# Reading the interface of a minibinder for a phosphopantetheine-binding protein

Target, a bacterial phosphopantetheine-binding protein: PRTPVEEILTQVWEQVLGIERVGIHDNFFELGGDSLLSIQVIAKAHQAGVQLTPKQMFQHQTIADLATVADTTGAIQAEQGLVVGSLAVRGIEDCLF

Starting binder, 82 residues: SNPLYEVVDWWLELVRGAEDPREEMEEVVEDMIDLLEMLPRYVSRREVREVRRRMERGVREGDYRRVFMIMYRRVAKVVANQ

Predicted structure:
């Protein structure tokens, strides 16, 4: 990894794919990725402050390419600031209504 | 926690924090539809088109609550069938 975003994405892909060492030029789907695993990547990247969209995951299949388009504006690597899991189950009415 | 719910929860927070909620909601709807298109084993193309139509109506009417309820209900069905 050459950049902080590439480091984050490398760690995320390694965790999701169960592979110890992912190269930044490796193709996600050739490594055994699929649509469900892509969703896990998106979720874990968000937790680490890297915004990814479903379209980006299909259009940019290597970490190197994906890192050029990922939005880190809200990322900040502030892990505690991204505690958003389960809001839909526990309190959506308070969040929107 | 299921990653589908985590992603939708993230979109909810984006809209709540947005300076322009309508603009953000329009972008989020496109991402929601793209996500459902990633799951053809769980959501047919016909169902995706129907969901899109309903979500776009909600955005036009300013009913963002309805858009998210549509998405959470659809996600719940996907999760139940995994």
């Amino acid at each position: 990894p050459r950049t902080p975003v590439e480091e984050i994405l490398t760690q995320v892909w390694e965790q999701v794919l169960g592979i110890e060492r992912v190269g930044i030029h490796d193709n996600f789907f050739e490594l055994g990725g699929d649509s469900l695993l892509s969703i896990q990547v998106i979720a874990k990247a968000h937790q680490a402050g890297v915004q990814l969209t479903p379209k980006q995951m299909f259009q940019h299949q290597t970490i190197a390419d994906l890192a050029t388009v990922a939005d880190t504006t809200g990322a900040i690597q502030a892990e505690q600031g991204l505690v958003v899991g389960s809001l839909a189950v526990r309190g959506i009415e308070d969040c929107l209504f | 926690s299921n990653p589908l719910y985590e992603v939708v929860d993230w979109w909810l927070e984006l809209v709540r924090g947005a300076e322009d909620p309508r603009e953000e909601m329009e972008e989020v709807v496109e991402d929601m539809i793209d996500l459902l298109e990633m799951l053809p084993r769980y959501v047919s193309r016909r169902e995706v088109r129907e969901v899109r139509r309903r979500m776009e109506r909600g955005v036009r009417e300013g009913d963002y609550r309805r858009v998210f309820m549509i998405m959470y209900r659809r996600v719940a069905k996907v999760v139940a069938n995994q």

The target site includes a helix bearing I39, I42, A43, H46 and Q47, a loop containing Q51, T53 and P54, and a largely hydrophobic stretch from I92 to F97. All structures and binding outcomes here come from computation, not experiment. Each variant is made from and compared with the working design, the best so far.

## Helix 1 and its surroundings

Q: Binder P3 rests on target I39 and Q40, while binder L14 grazes target Q51. Where does P3A/L14Q stand relative to the starting design?

A: Ahead in predicted binding, so it becomes the working design. Both new residues keep the same partners. Alanine may suit the helix while staying compact, but neither mutation is tested alone.

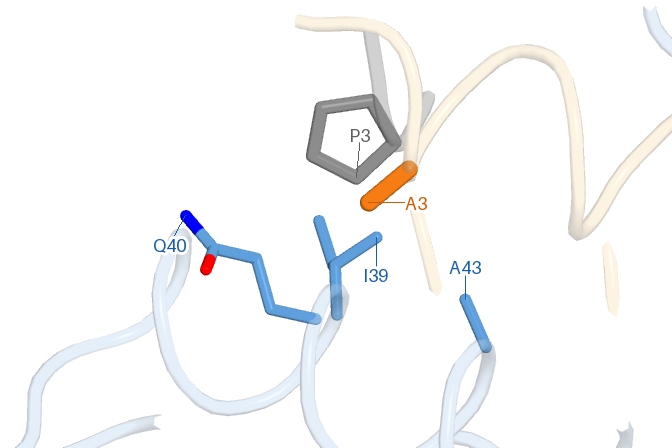
P3A, with the old side chain gray, the new one orange, and target I39, Q40 and A43 blue. These views use one predicted model apiece and draw its polar contacts as dashes; the text counts only contacts that most of the models share.

Q: Binder A3 sits against target I39 and Q40. Would you keep A3F or drop it?

A: Drop it; predicted binding suffers greatly. No reliable complex emerges, probably because a phenyl ring cannot fit so close to the target helix.

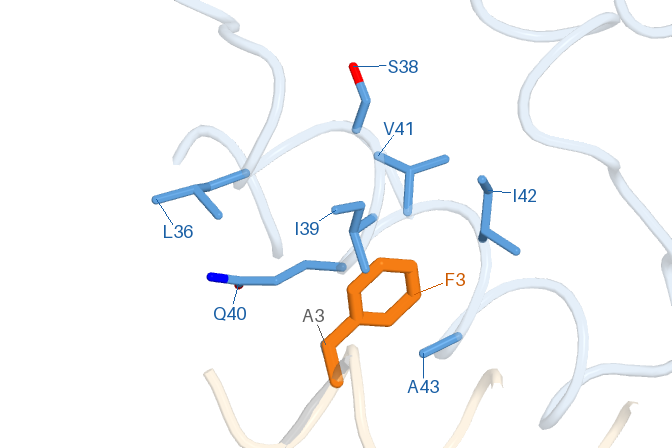
A3F beside the target helix bearing I39, Q40 and A43.

Q: Binder V15 touches target F97. How does V15N bind compared with the working design?

A: Much more weakly, by prediction, and its placement is uncertain. A polar amide is probably a poor substitute for valine against an aromatic ring.

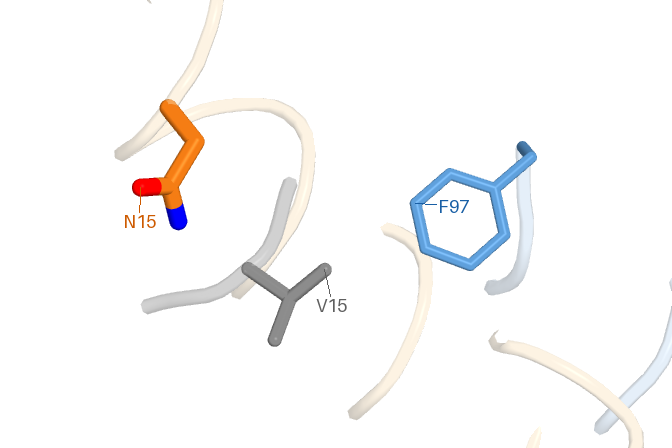
V15N beside target F97.

Q: Binder D9 has no lasting target partner, and W10 lies against target H46 and Q77. Where does D9N/W10Y stand?

A: Ahead in predicted binding, and both mutations are carried forward. The binder shifts, Y10 retains target H46, and N9 still lacks a steady partner. The smaller ring or the removed charge could be responsible.

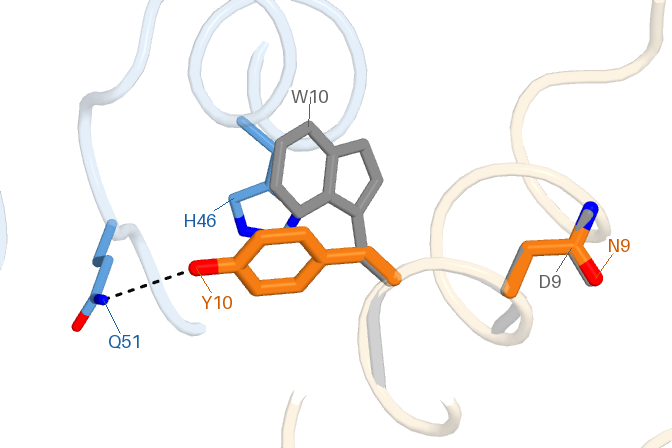
D9N/W10Y with target H46 and Q51.

## The supporting helices and interface edges

Q: Binder M25, in helix 2, makes no consistent target contact. Would you keep M25A?

A: Drop it; predicted binding falls sharply, with no dependable bound arrangement. Contacts do not explain this, though methionine may support the binder's own fold.

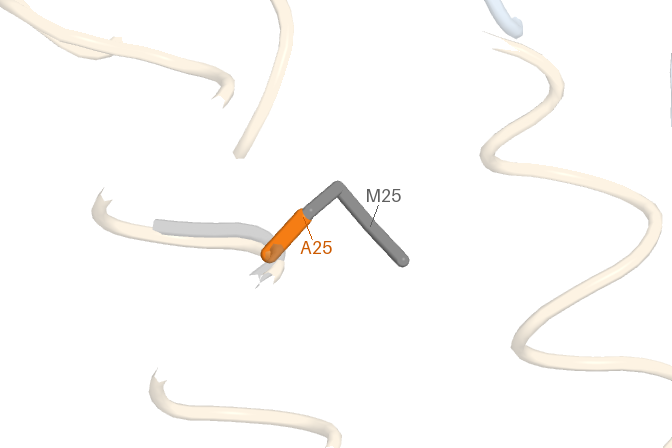
M25A, with no target residue close enough to show.

Q: Binder R16 touches target I92, and binder loop residue L39 touches target I39. How does R16F/L39I bind?

A: About like the working design, by prediction, so it is not adopted. The binder shifts: F16 has no steady partner, its I39 grazes target L36 and I39, and its L35 leaves target I39 and P54. New contacts may compensate, with binder L12 reaching target A88 and I92, and binder E13 reaching target G85.

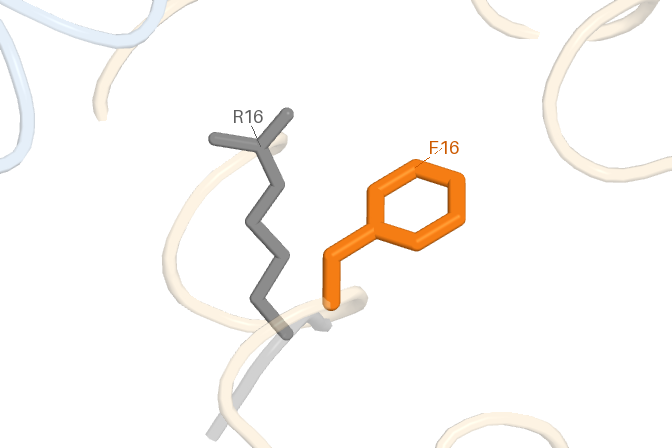
R16F, with no target residue within drawing range.

Q: In binder helix 4, Y64 has no steady target contact, while R65 hydrogen-bonds to the backbone of target D94. Where does Y64I/R65W stand?

A: Far behind in predicted binding. The binder moves, and neither new residue holds the target. Losing arginine's hydrogen bond may matter, as may altered packing around position 64.

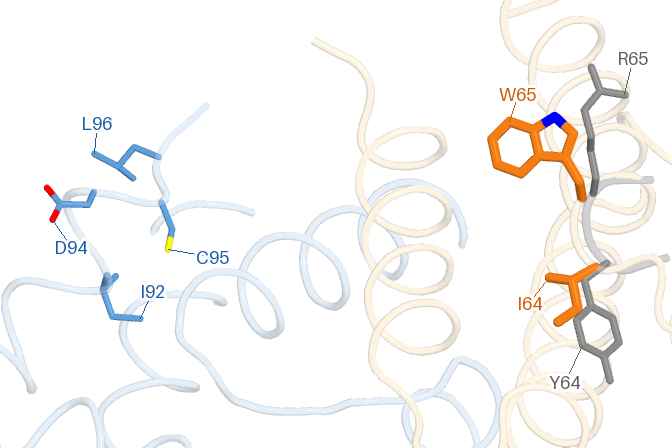
Y64I/R65W near target I92, D94, C95 and L96.

Q: Binder M55, in helix 3, has no regular target partner. Would you keep M55L?

A: Keep it; predicted binding improves, making this the working design. L55 also lacks a steady target contact, but binder Y10 gains target Q51 and binder Y72 gains target I92. Leucine may adjust internal packing and so reposition the binding face.

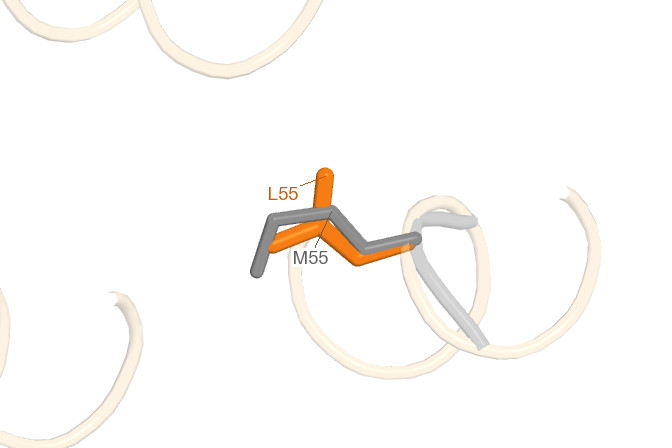
M55L, with no target residue near enough to appear.

Q: Binder R65 now rests on target L96, and binder Y72 on target I92. How does R65K/Y72D bind?

A: Far more weakly, as modelled. The binder shifts, K65 has no lasting contact, and D72 only brushes target I92. A short carboxylate probably covers isoleucine poorly, though lysine may share the blame.

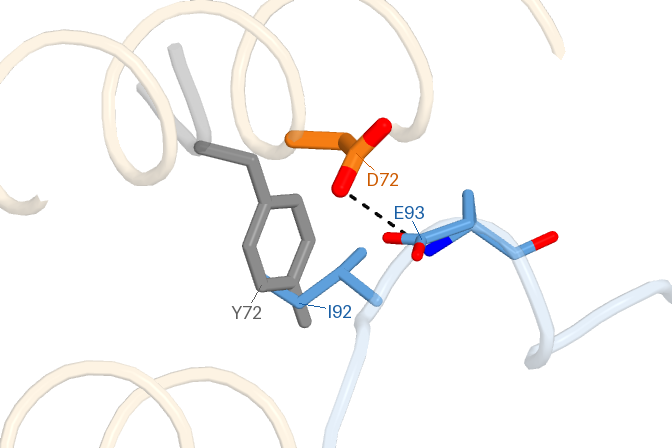
Y72D beside target I92 and E93.

Q: Binder loop residue Y42 skims target L36, and F68 in binder helix 4 meets target L96. Would you keep Y42T/F68I?

A: Drop it; predicted binding suffers badly. T42 has no steady partner, I68 meets target C95 instead, and binder D31 loses target T53. Removing the rings may loosen both interface and fold.

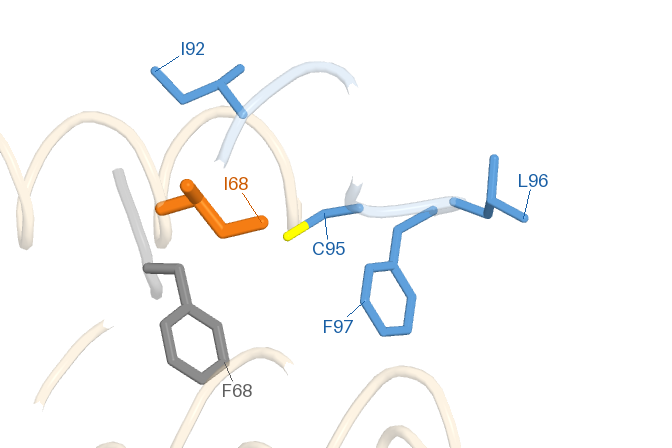
F68I among target I92, C95, L96 and F97.

## Across the main binding face

Q: Binder V7 nestles against target I42 and A43, and binder R65 against target L96. Where does V7L/R65F stand?

A: Far behind, by prediction, with no trustworthy placement. Leucine may crowd the target helix, or phenylalanine may lack arginine's flexible reach.

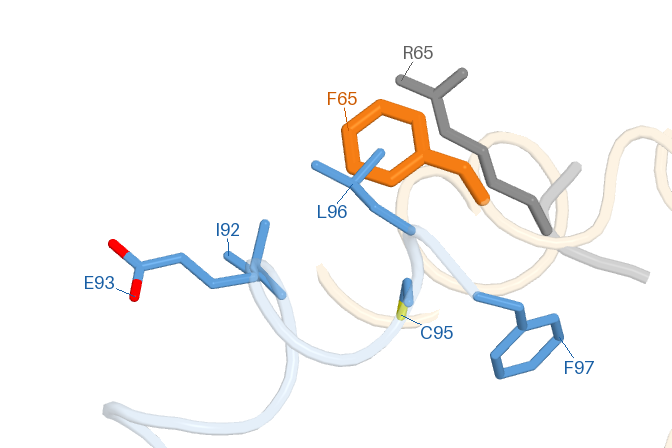
R65F near target I92, E93 and L96.

Q: Binder L4 leans on target I39. How does L4F bind?

A: About as well as the working design, as computed, so L4 stays. F4 touches target L36 and I39, but binder L39 loses target I39. The gain and loss may cancel.

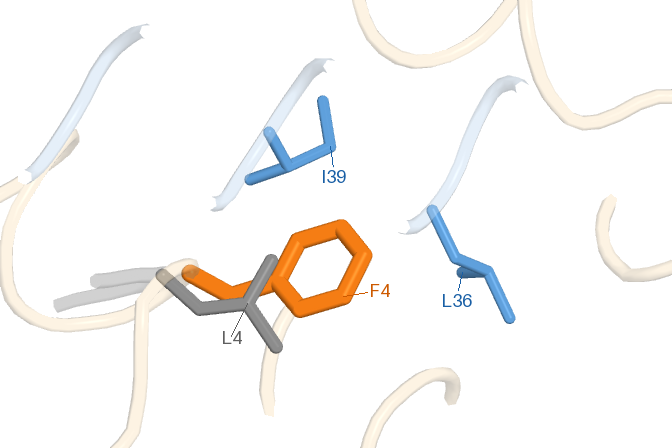
L4F beside target L36 and I39.

Q: Binder R16 now lies against target C95 and hydrogen-bonds to its backbone. L35, in binder helix 2, spans target I39 and P54. Where does R16Y/L35F stand?

A: Far behind in predicted binding. In the shifted complex, Y16 lacks a steady partner and F35 retains only target I39, although binder Y5 gains target I92. The lost hydrogen bond and extra bulk at 35 are both plausible causes.

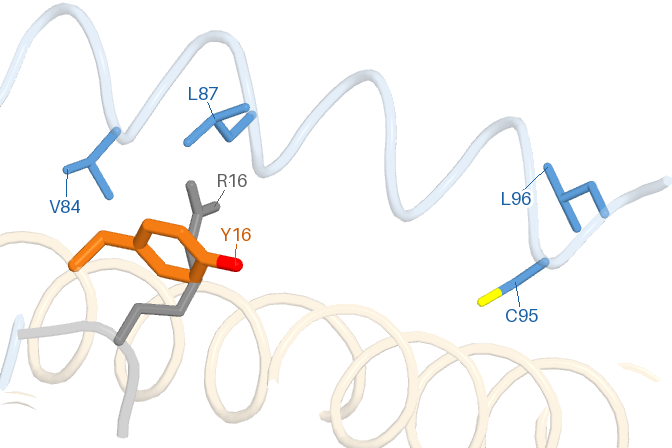
R16Y with target V84, L87, C95 and L96.

Q: Binder N9 grazes target A88, while R16 holds the backbone of target C95. Would you keep N9L/R16D?

A: Drop it; predicted binding declines steeply. The binder moves, and neither replacement keeps a steady contact. Aspartate cannot donate arginine's hydrogen bond, a likely cost. The tolerated R16F/L39I came from a design without that bond.

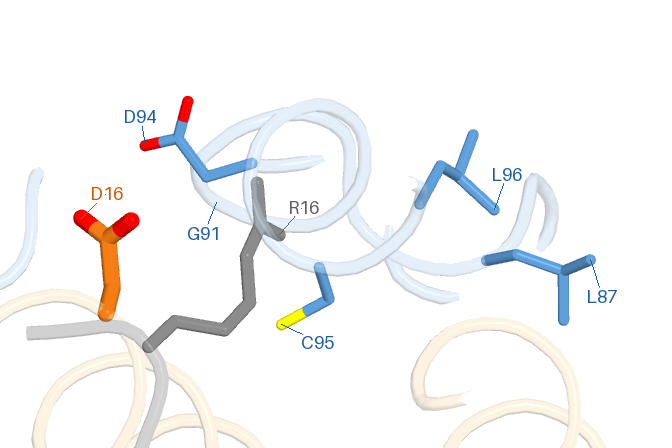
R16D near target D94, C95 and L96.

Q: Binder E6 hydrogen-bonds to target Q47, and binder L35 covers target I39 and P54. How does E6V/L35D bind?

A: Much more weakly, by prediction, with no convincing complex. Valine cannot make that side-chain hydrogen bond, and aspartate brings charge to a nonpolar patch; either could hurt.

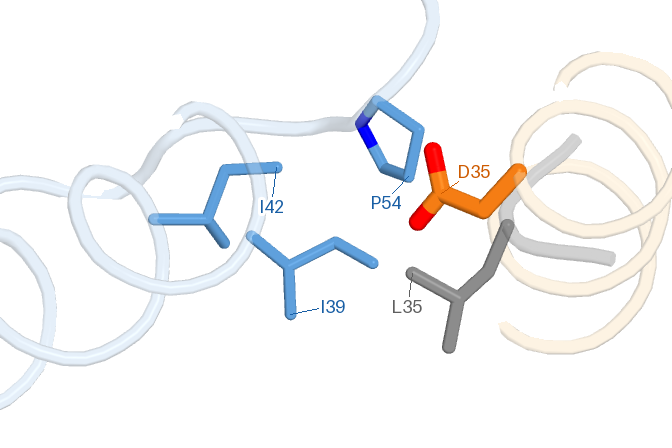
L35D with target I39, I42 and P54.

Q: Binder Y10 contacts target H46 and Q51, and binder W11 lies on target P54. Where does Y10T/W11M stand?

A: Far behind in computed binding. T10 retains only target H46, and M11 has no consistent partner. Smaller side chains probably cannot cover what the rings do.

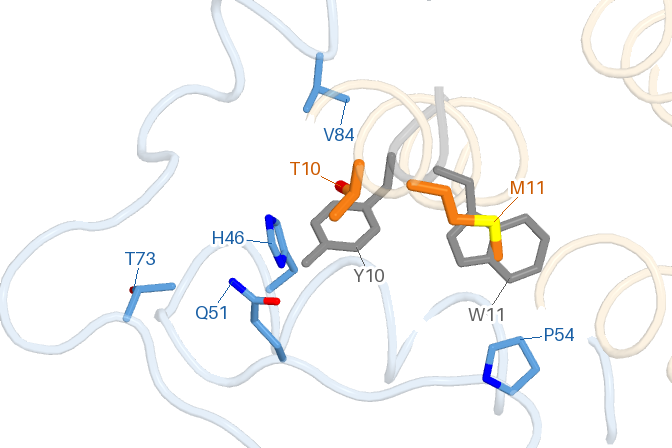
Y10T/W11M with target H46, Q51 and P54.

Q: Binder L12 touches target L96, and D34 in binder helix 2 touches target P54. Would you keep L12I/D34W?

A: Drop it; predicted binding is far poorer. I12 switches to target C95, and W34 to target K55 and F58. Binder D31 gains target P54, and binder Y72 gains target C95. These contacts do not explain the decline, though isoleucine's branching near the backbone may suit the helix less.

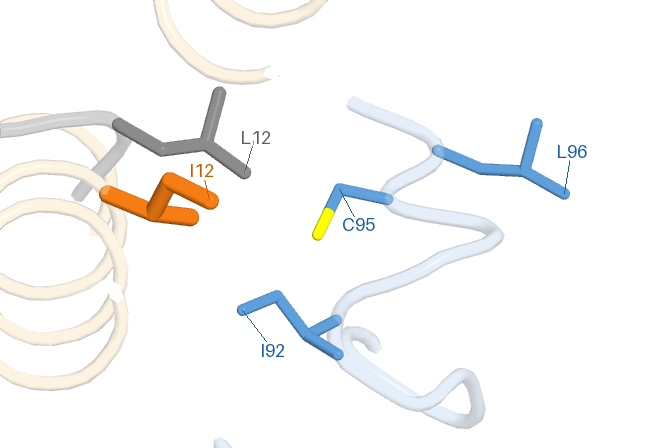
L12I beside target I92, C95 and L96.

Q: Binder L35 bridges target I39 and P54, and binder Y72 meets target I92. How does L35I/Y72F bind?

A: Far more weakly, as modelled, and it cannot be placed reliably. Both mutations are conservative, suggesting that leucine's shape, tyrosine's hydroxyl or both matter.

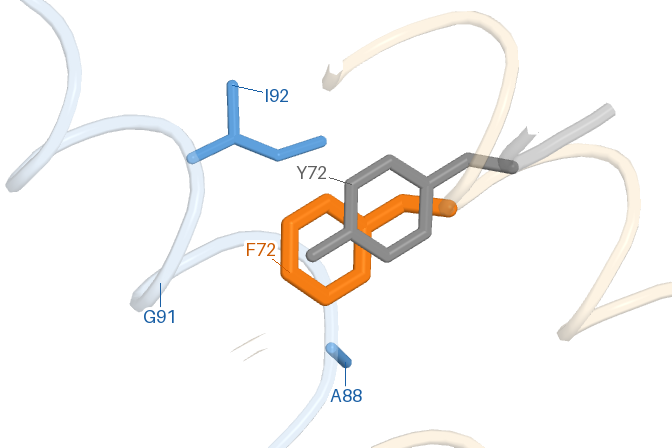
Y72F near target A88, G91 and I92.

## The interface as a whole

The best design carries P3A/D9N/W10Y/L14Q/M55L. It is predicted to bind far better than the start, with a confidently modelled interface.

Its sequence: SNALYEVVNYWLEQVRGAEDPREEMEEVVEDMIDLLEMLPRYVSRREVREVRRRLERGVREGDYRRVFMIMYRRVAKVVANQ

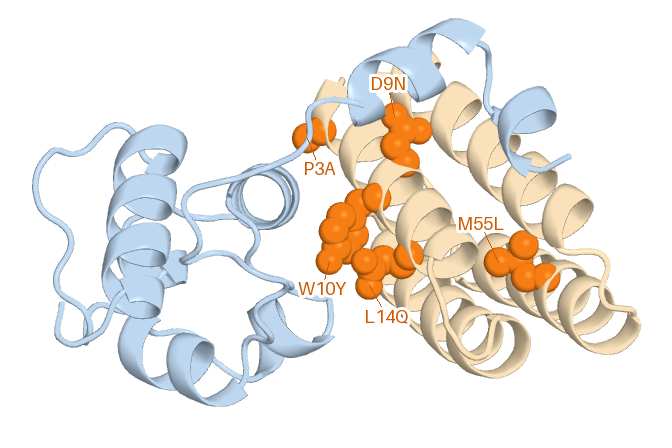
The whole complex, with the target pale blue, the binder pale orange, and side chains changed from the start as orange spheres.

Along the target's I39 helix, the predictions favor a small binder residue at 3, leucine or phenylalanine at 4, compact V7, and E6 as a partner for target Q47. Around target H46, Q51 and P54, they favor the binder's aromatic Y10 and W11. Binder L35 and M38 span target I39 and P54, with D31 and D34 lining the target loop.

At target I92 to F97, they favor nonpolar cover from binder L12, V15, F68 and Y72, with the long arginines R16 and R65 reaching target C95 and L96 respectively. Many of these preferences come from paired mutations, so individual contributions remain uncertain.

The predictions argue against bulk at binder position 3, a polar amide at 15, acids facing hydrophobic patches, and trading interface rings for small side chains. Residues without direct contact matter too: leucine is favored at 55, while shortening M25 to alanine is strongly disfavored.